Antibody Fv designs against the ComN-like post-transcriptional regulator of Lottiidibacillus patelloidae

Target sequence: MIKGGYMLEQNMAVWKERALPVITSKLEELHMLGYERATVDEIWKVVLKKRKKKTEEPLMHDLINDILRVTPTDYMNWLTTEAITNDDWMSTFEDFKKEN

Starting Fv, with heavy chain (HC) and light chain (LC) each numbered sequentially: VH: DVQLQESGPSLVKPSQTLSLTCSVTGDSITSDQWSWIRKFPGNRLEYMGYVTLTGRAGYNPSLKSRISITRDTSKNQYYLDLNSVTTEDTATYYCANLNEAYWGQGTLVTVSA VL: DIVLTQSPATLSVTPGNSVSLSCRASQSVLIILHWYQQKSHESPRLLIKYASMLVSGIPSRFSGSGSGTDFTLSINSVETEDFGMYFCQQFLLGPITFGGGTKLEIK

Modelled complex:
Amino acid sequence: MIKGGYMLEQNMAVWKERALPVITSKLEELHMLGYERATVDEIWKVVLKKRKKKTEEPLMHDLINDILRVTPTDYMNWLTTEAITNDDWMSTFEDFKKEN
Amino acid sequence: DVQLQESGPSLVKPSQTLSLTCSVTGDSITSDQWSWIRKFPGNRLEYMGYVTLTGRAGYNPSLKSRISITRDTSKNQYYLDLNSVTTEDTATYYCANLNEAYWGQGTLVTVSA
Amino acid sequence: DIVLTQSPATLSVTPGNSVSLSCRASQSVLIILHWYQQKSHESPRLLIKYASMLVSGIPSRFSGSGSGTDFTLSINSVETEDFGMYFCQQFLLGPITFGGGTKLEIK
């Protein structure tokens, strides 16, 4: 069976759309906690990172739970990982520190 | 244009197995998760279980392993088997895709001696 | 299991008036609650997703509100086509569960 990354991305895109209201609710929670620069796409990437070791197809129930269990720590860990691979990490980190 | 149609007996005797078929047209049953739900007299709805894209099944614990949900991808059908039925299993049975909100029309099954 | 209690069990209304239907969860389901309509001899029809998100193609006279344990489906200016059964459904924890339903009927 031939599977390109394009097909896999489309499968996860359908699940993102189905869960978008839940992702948005999580985003609003993070914004209220002071993480005002968080975005829907970032939350989704955190969810995908936490699911990397899962080989089974998503169940809607499980995916919703994964989104709801995203914590500020999970977001900060993801952001830190992105900053290590991104030259402007220090700028992002300094902005965050000033806001908190 | 996705349609679900339940079929099977309308009358089953107590202690027998209730067996239903859901025929799906307009989409492949391997593309999503598919469920069985029943509505008792008095309008109470009960989620019974599902079969996934890969054929893995899951069940409501309340059915105490009496339930089996299987599929036949070559016929684009999935099935409900409910063992050891009693009159309390009298209900309208629906097949559904709850992710897309597709429901069959429902079939009334009466369990009576 | 999470119990969803709908009230009232039957609601009689004159077309043109507005109504609210209640769904109360035995524990918080956050916003993970859907509303369905089922008319006589028809399949259930999804009206509202995630407590408040109106499904495409559903008339704007329908709206949903609430979170946690208390949810409301509102119908502004009821039309004759709106009579039938209304169910809430949660899918956050344990098996999916449904409310007992509210029958909306002509007064």

All structures and outcomes here were predicted by computation, and none was measured.

The first mutant, LC F91G, was expected to hurt binding badly. In the starting design, this CDR-L3 phenylalanine packed against I64 on a target helix. Glycine left no side chain to cover that hydrophobic surface, which may be why the complex could no longer be modelled reliably.

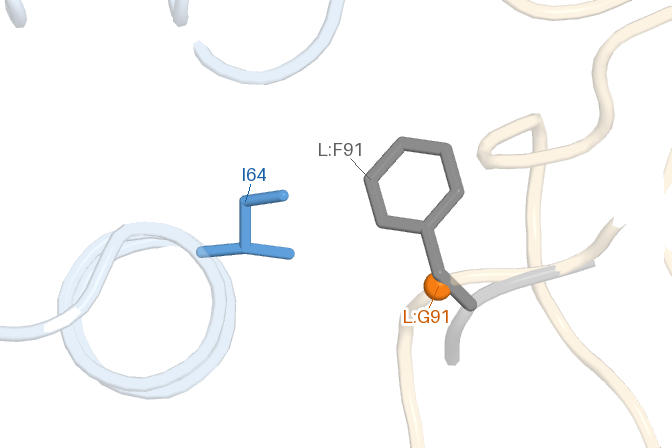
LC F91G beside target I64, with the old side chain in gray, the new one in orange and target residues in blue. Dashes in these pictures mark polar contacts in a single prediction; the description keeps to bonds found in a majority of the models.

HC D32E+LC L92E was also expected to hurt severely. HC D32 in CDR-H1 had formed a salt bridge with target R18, and the backbone of LC L92 had hydrogen-bonded to target H61. No dependable binding position emerged. A longer acid might have misaligned the bridge, or a new charge might have suited CDR-L3 poorly, but the two effects could not be separated.

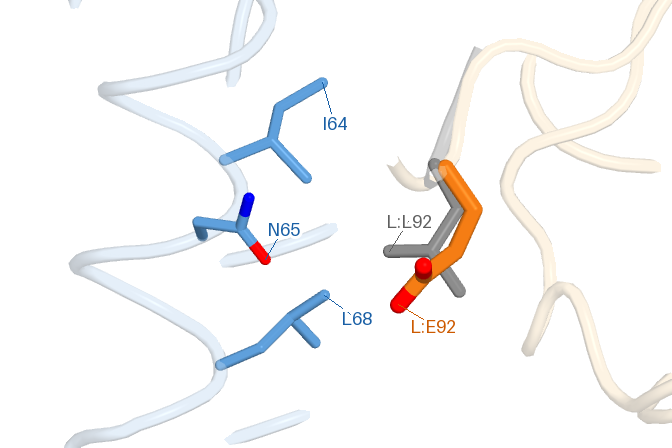
LC L92E, overlaid on the earlier design's pose, with target I64, N65 and L68.

With HC T54R+LC L30Y, the replacements were expected to help. In CDR-H2, threonine had hydrogen-bonded to and packed against target E57. Arginine kept the packing and hydrogen-bonded to the backbone of target T55 instead. In CDR-L1, tyrosine preserved leucine's contact with target L68. A long, positive side chain plausibly suited the acidic target loop, and a ring offered more packing surface, though neither was tested alone. This mutant became the current lead.

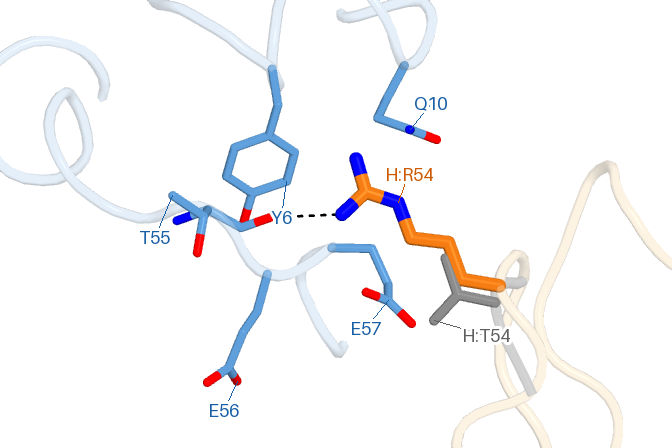
HC T54R with target Y6, Q10, T55, E56 and E57.

LC I32F was expected to hurt considerably relative to the new lead. The CDR-L1 isoleucine had rested against target I64, and with phenylalanine the placement of the Fv became uncertain. Both residues are hydrophobic, so the likely problem was the size or shape of the ring.

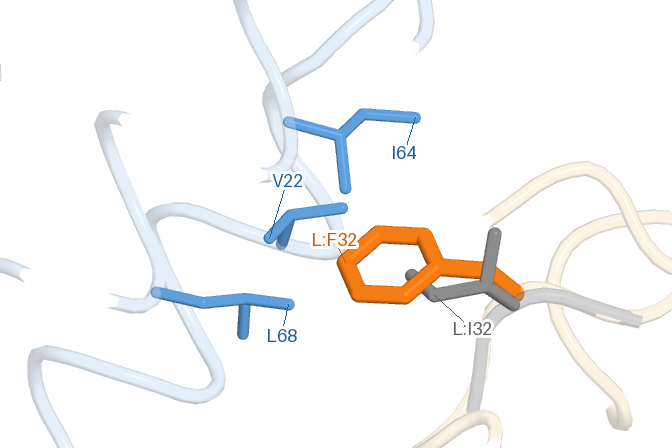
LC I32F, overlaid on the earlier design's pose, with target V22, I64 and L68.

For HC E100H, the expectation was that it would hurt greatly. This CDR-H3 glutamate had both packed against target R18 and formed a salt bridge with it. Histidine carries no negative charge to pair with arginine, and the mutant had no credible docked structure, suggesting that the ion pair was an anchor.

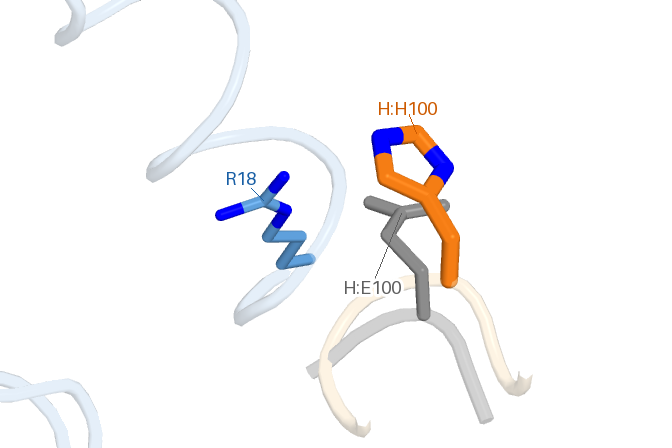
HC E100H with target R18.

The pair HC T52D+HC L53F was expected to hurt heavily. In CDR-H2, T52 had hydrogen-bonded to and packed against target E57, while L53 only grazed target W15 and E57. The mutant could not be placed with confidence. Aspartate may have repelled the target's glutamate, or phenylalanine may have crowded the loop.

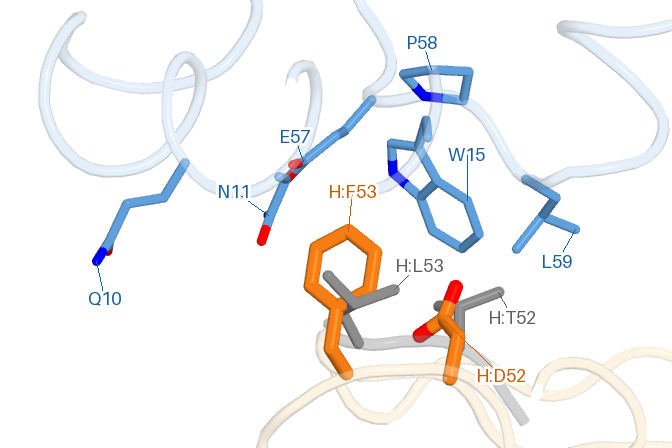
HC L53F and HC T52D with target Q10, N11, W15, E57, P58 and L59.

HC N99S+LC F91Y was expected to hurt by a wide margin. HC N99 in CDR-H3 had lain against target R18, and LC F91 against target I64. Serine shortened the first side chain, and tyrosine added a polar hydroxyl to the second. Either could have disturbed a close fit, and no reliable complex remained to show which.

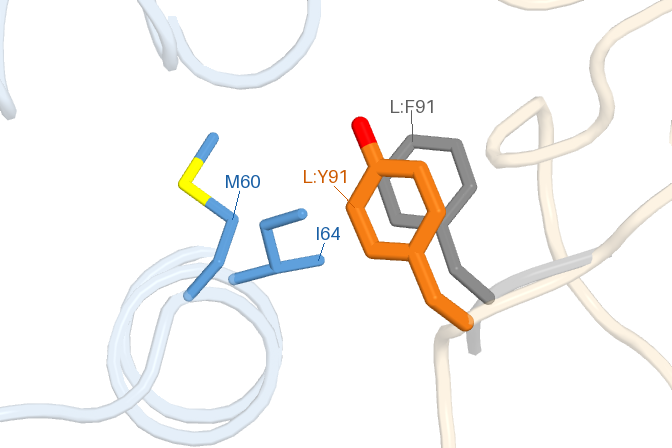
LC F91Y with target M60 and I64.

Combining LC Y50R+LC M53Q was expected to hurt sharply. In CDR-L2, Y50 had hydrogen-bonded to the backbone of target R18 and packed on target P21 and V22, with M53 also covering P21. The binding mode became unclear. The more polar replacements probably matched this nonpolar patch poorly, and arginine also brought a positive charge near target R18.

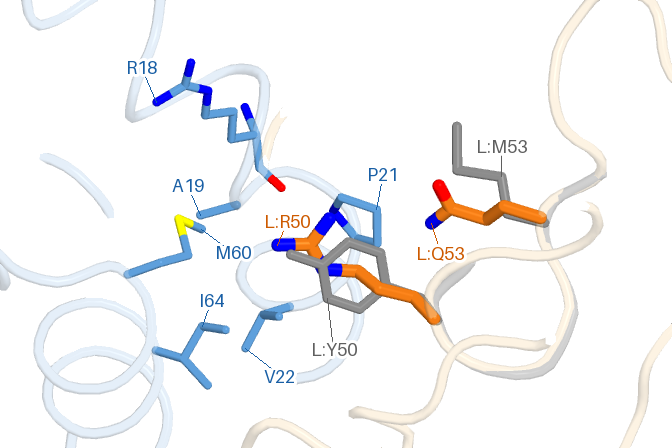
LC Y50R and LC M53Q, overlaid on the earlier design's pose, with target R18, A19, P21, V22, M60 and I64.

HC N99E+LC F91H was expected to hurt a great deal. These were again the residues that had packed on target R18 and I64, respectively. Glutamate could in principle have paired with the arginine, but no trustworthy structure supported that. Histidine, smaller and more polar than phenylalanine, may also have covered the isoleucine less well.

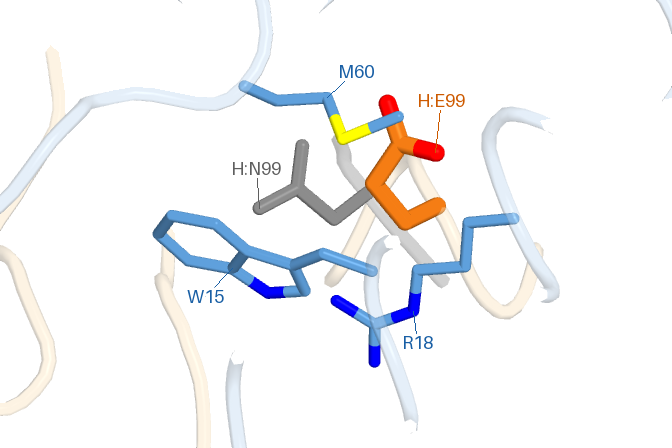
HC N99E with target W15, R18 and M60.

The mutant HC D32N+LC Y50I was expected to hurt substantially. Asparagine removed the charge behind the HC D32 salt bridge to target R18. Isoleucine lacked the hydroxyl and ring of LC Y50, which had bonded to the backbone of that arginine and covered target P21 and V22. The Fv found no convincing position, possibly because two holds on R18 were removed together.

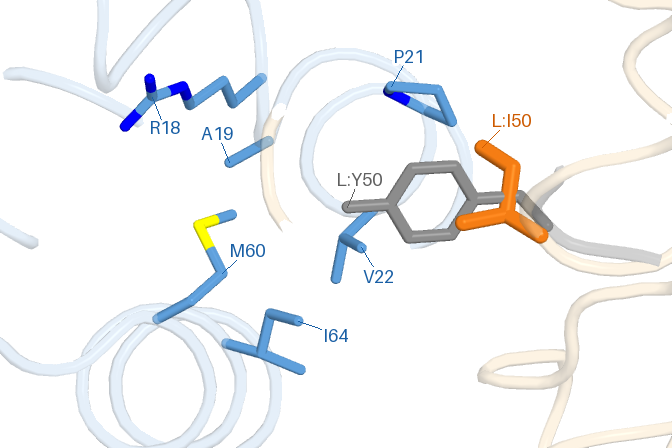
LC Y50I, overlaid on the earlier design's pose, with target R18, A19, P21, V22, M60 and I64.

In the case of HC Y50R+LC Y30N, the change was expected to hurt severely. HC Y50 in CDR-H2 had packed on target L59, and LC Y30 on target L68. Trading both rings for charged or polar groups presumably left the leucines with poorer partners, although the prediction was too uncertain to reveal new contacts.

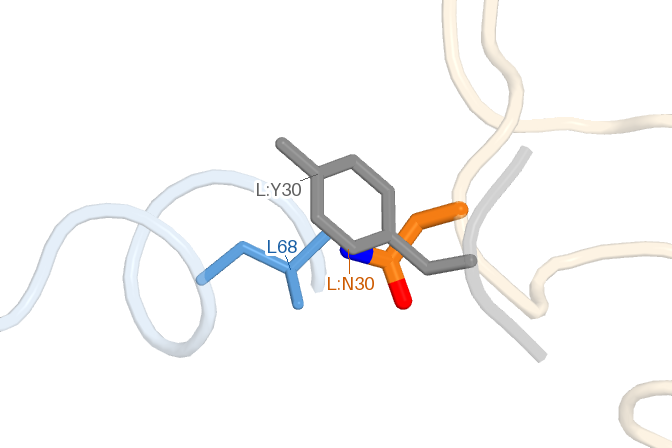
LC Y30N with target L68.

On its own, HC Y50E was expected to hurt, though less drastically. Glutamate still packed on target L59, but the surrounding contacts shifted. HC Q33 gained packing on target W15 and a hydrogen bond to the backbone of target P58, and the HC L53 backbone bonded to target E57. Meanwhile, HC R56 lost its salt bridge to that glutamate. The lost bridge and a charged neighbor for the leucine may have outweighed the gains.

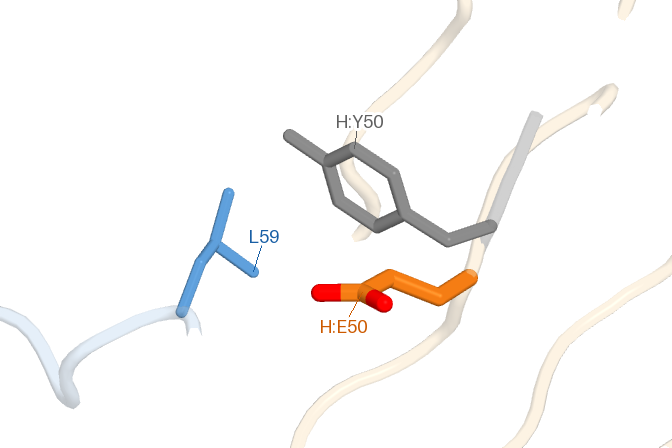
HC Y50E with target L59.

The single replacement HC L53G was expected to help. Leucine had only brushed target W15 and E57, and glycine made no lasting contact. The differences lay nearby: the HC D32 backbone gained a hydrogen bond to target E57, and HC Q33 packed on target L59 and bonded to the backbone of target M60. HC T52 lost its hydrogen bond and packing with target E57, and HC R54 lost its packing there too. Less bulk or greater flexibility in CDR-H2 may have let CDR-H1 settle against the target loop. This mutant became the current lead, keeping HC T54R+LC L30Y.

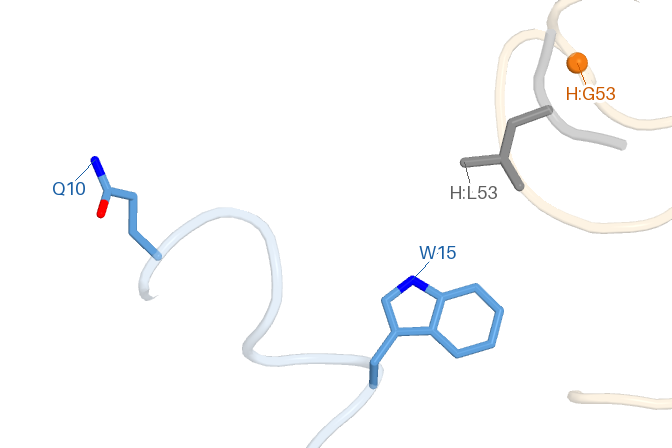
HC L53G with target Q10 and W15.

Against that lead, HC N99R was expected to hurt badly. Asparagine now packed on both target R18 and M60, and arginine gave no well-defined complex. Its length and its positive charge beside target R18 were plausible liabilities. Together with the serine and glutamate mutants, this hinted at a site fitted closely to asparagine.

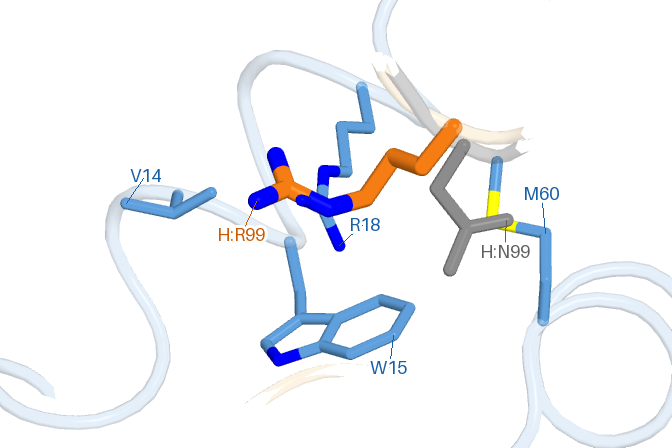
HC N99R, overlaid on the earlier design's pose, with target V14, W15, R18 and M60.

HC Q33W+LC I31T was expected to hurt greatly. HC Q33 had been packing on target L59 and bonding to the backbone of target M60, whereas LC I31 made only glancing contact with target P21 and S25. The mutant's orientation was unresolved. A bulky tryptophan in place of the well-engaged glutamine seemed the likelier cause, but threonine could have contributed.

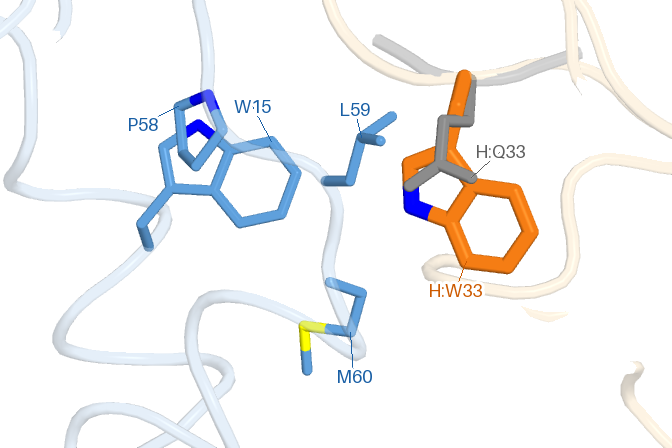
HC Q33W, overlaid on the earlier design's pose, with target W15, P58, L59 and M60.

Next, LC L92H was expected to hurt considerably. In the current lead, the leucine's backbone hydrogen-bonded to target N65. With histidine, that bond moved to target H61, and HC R56 gained packing on target E56. These modest shifts did not explain so large a decline.

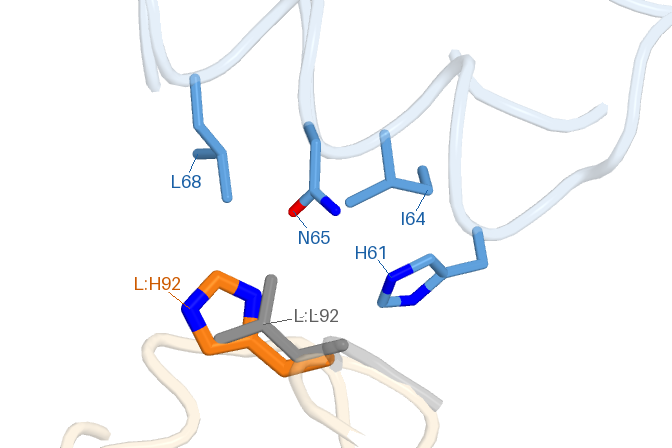
LC L92H with target H61, I64, N65 and L68.

As for HC D32S, it was expected to hurt heavily. Aspartate had formed the salt bridge with target R18 and a backbone hydrogen bond to target E57, while sitting close to that glutamate's like charge. Serine removed both the repulsion and the bridge, and no reliable complex was predicted. The bridge apparently mattered more, and the earlier glutamate mutant suggested that reach might count as well as charge.

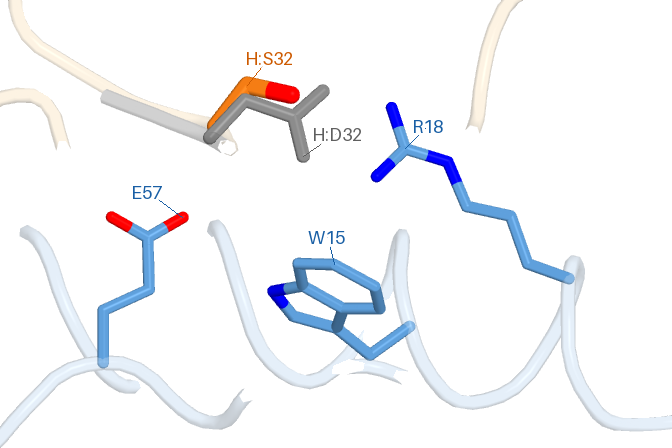
HC D32S with target W15, R18 and E57.

HC R56V+LC Y30L was expected to hurt sharply. HC R56 had formed a salt bridge with target E56, bonded to the backbone of target E57 and packed on target L59. LC Y30 had hydrogen-bonded to target S25 and packed on it and target L68. Neither new side chain could make those polar contacts, which may explain the uncertain docking, though their shares of the loss were unknown.

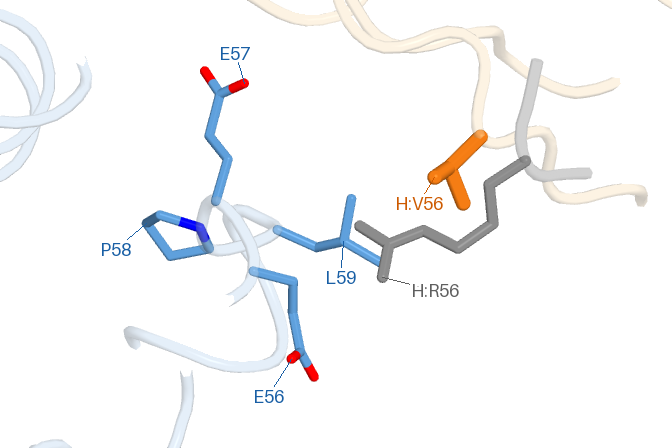
HC R56V with target E56, E57, P58 and L59.

The best design overall carried HC L53G+HC T54R+LC L30Y. It was predicted to bind far better than the start, with moderate confidence in its interface.

Final sequence: VH: DVQLQESGPSLVKPSQTLSLTCSVTGDSITSDQWSWIRKFPGNRLEYMGYVTGRGRAGYNPSLKSRISITRDTSKNQYYLDLNSVTTEDTATYYCANLNEAYWGQGTLVTVSA VL: DIVLTQSPATLSVTPGNSVSLSCRASQSVYIILHWYQQKSHESPRLLIKYASMLVSGIPSRFSGSGSGTDFTLSINSVETEDFGMYFCQQFLLGPITFGGGTKLEIK

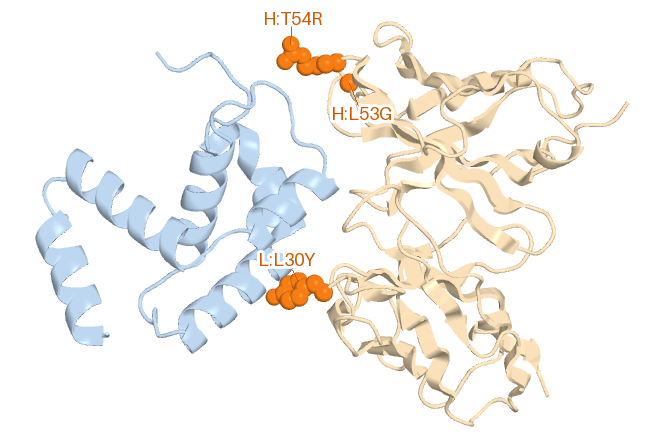
The final complex, with the target in pale blue, the binder in pale orange and side chains changed from the start as orange spheres.

For this target, the predictions favored surrounding its R18 with two acids, HC D32 and HC E100, and a compact neutral residue, HC N99. Along the target's T55 to M60 stretch, they favored arginines at HC 54 and 56, glutamine at HC 33, tyrosine at HC 50 and glycine at HC 53. The target's helices were best matched by mostly hydrophobic LC side chains: Y50 and M53 at target P21, I32 at target V22 and I64, F91 at target M60, and Y30 at target S25 and L68, with L92 bonding through its backbone to target N65. Support for HC R54, HC R56, HC Q33, LC Y30, LC Y50 and LC M53 came only from paired replacements. The predictions argued against removing an acid or adding positive charge beside target R18, putting charged or polar groups against the exposed hydrophobic residues, enlarging LC I32, stripping the ring from LC F91, or placing histidine at LC 92.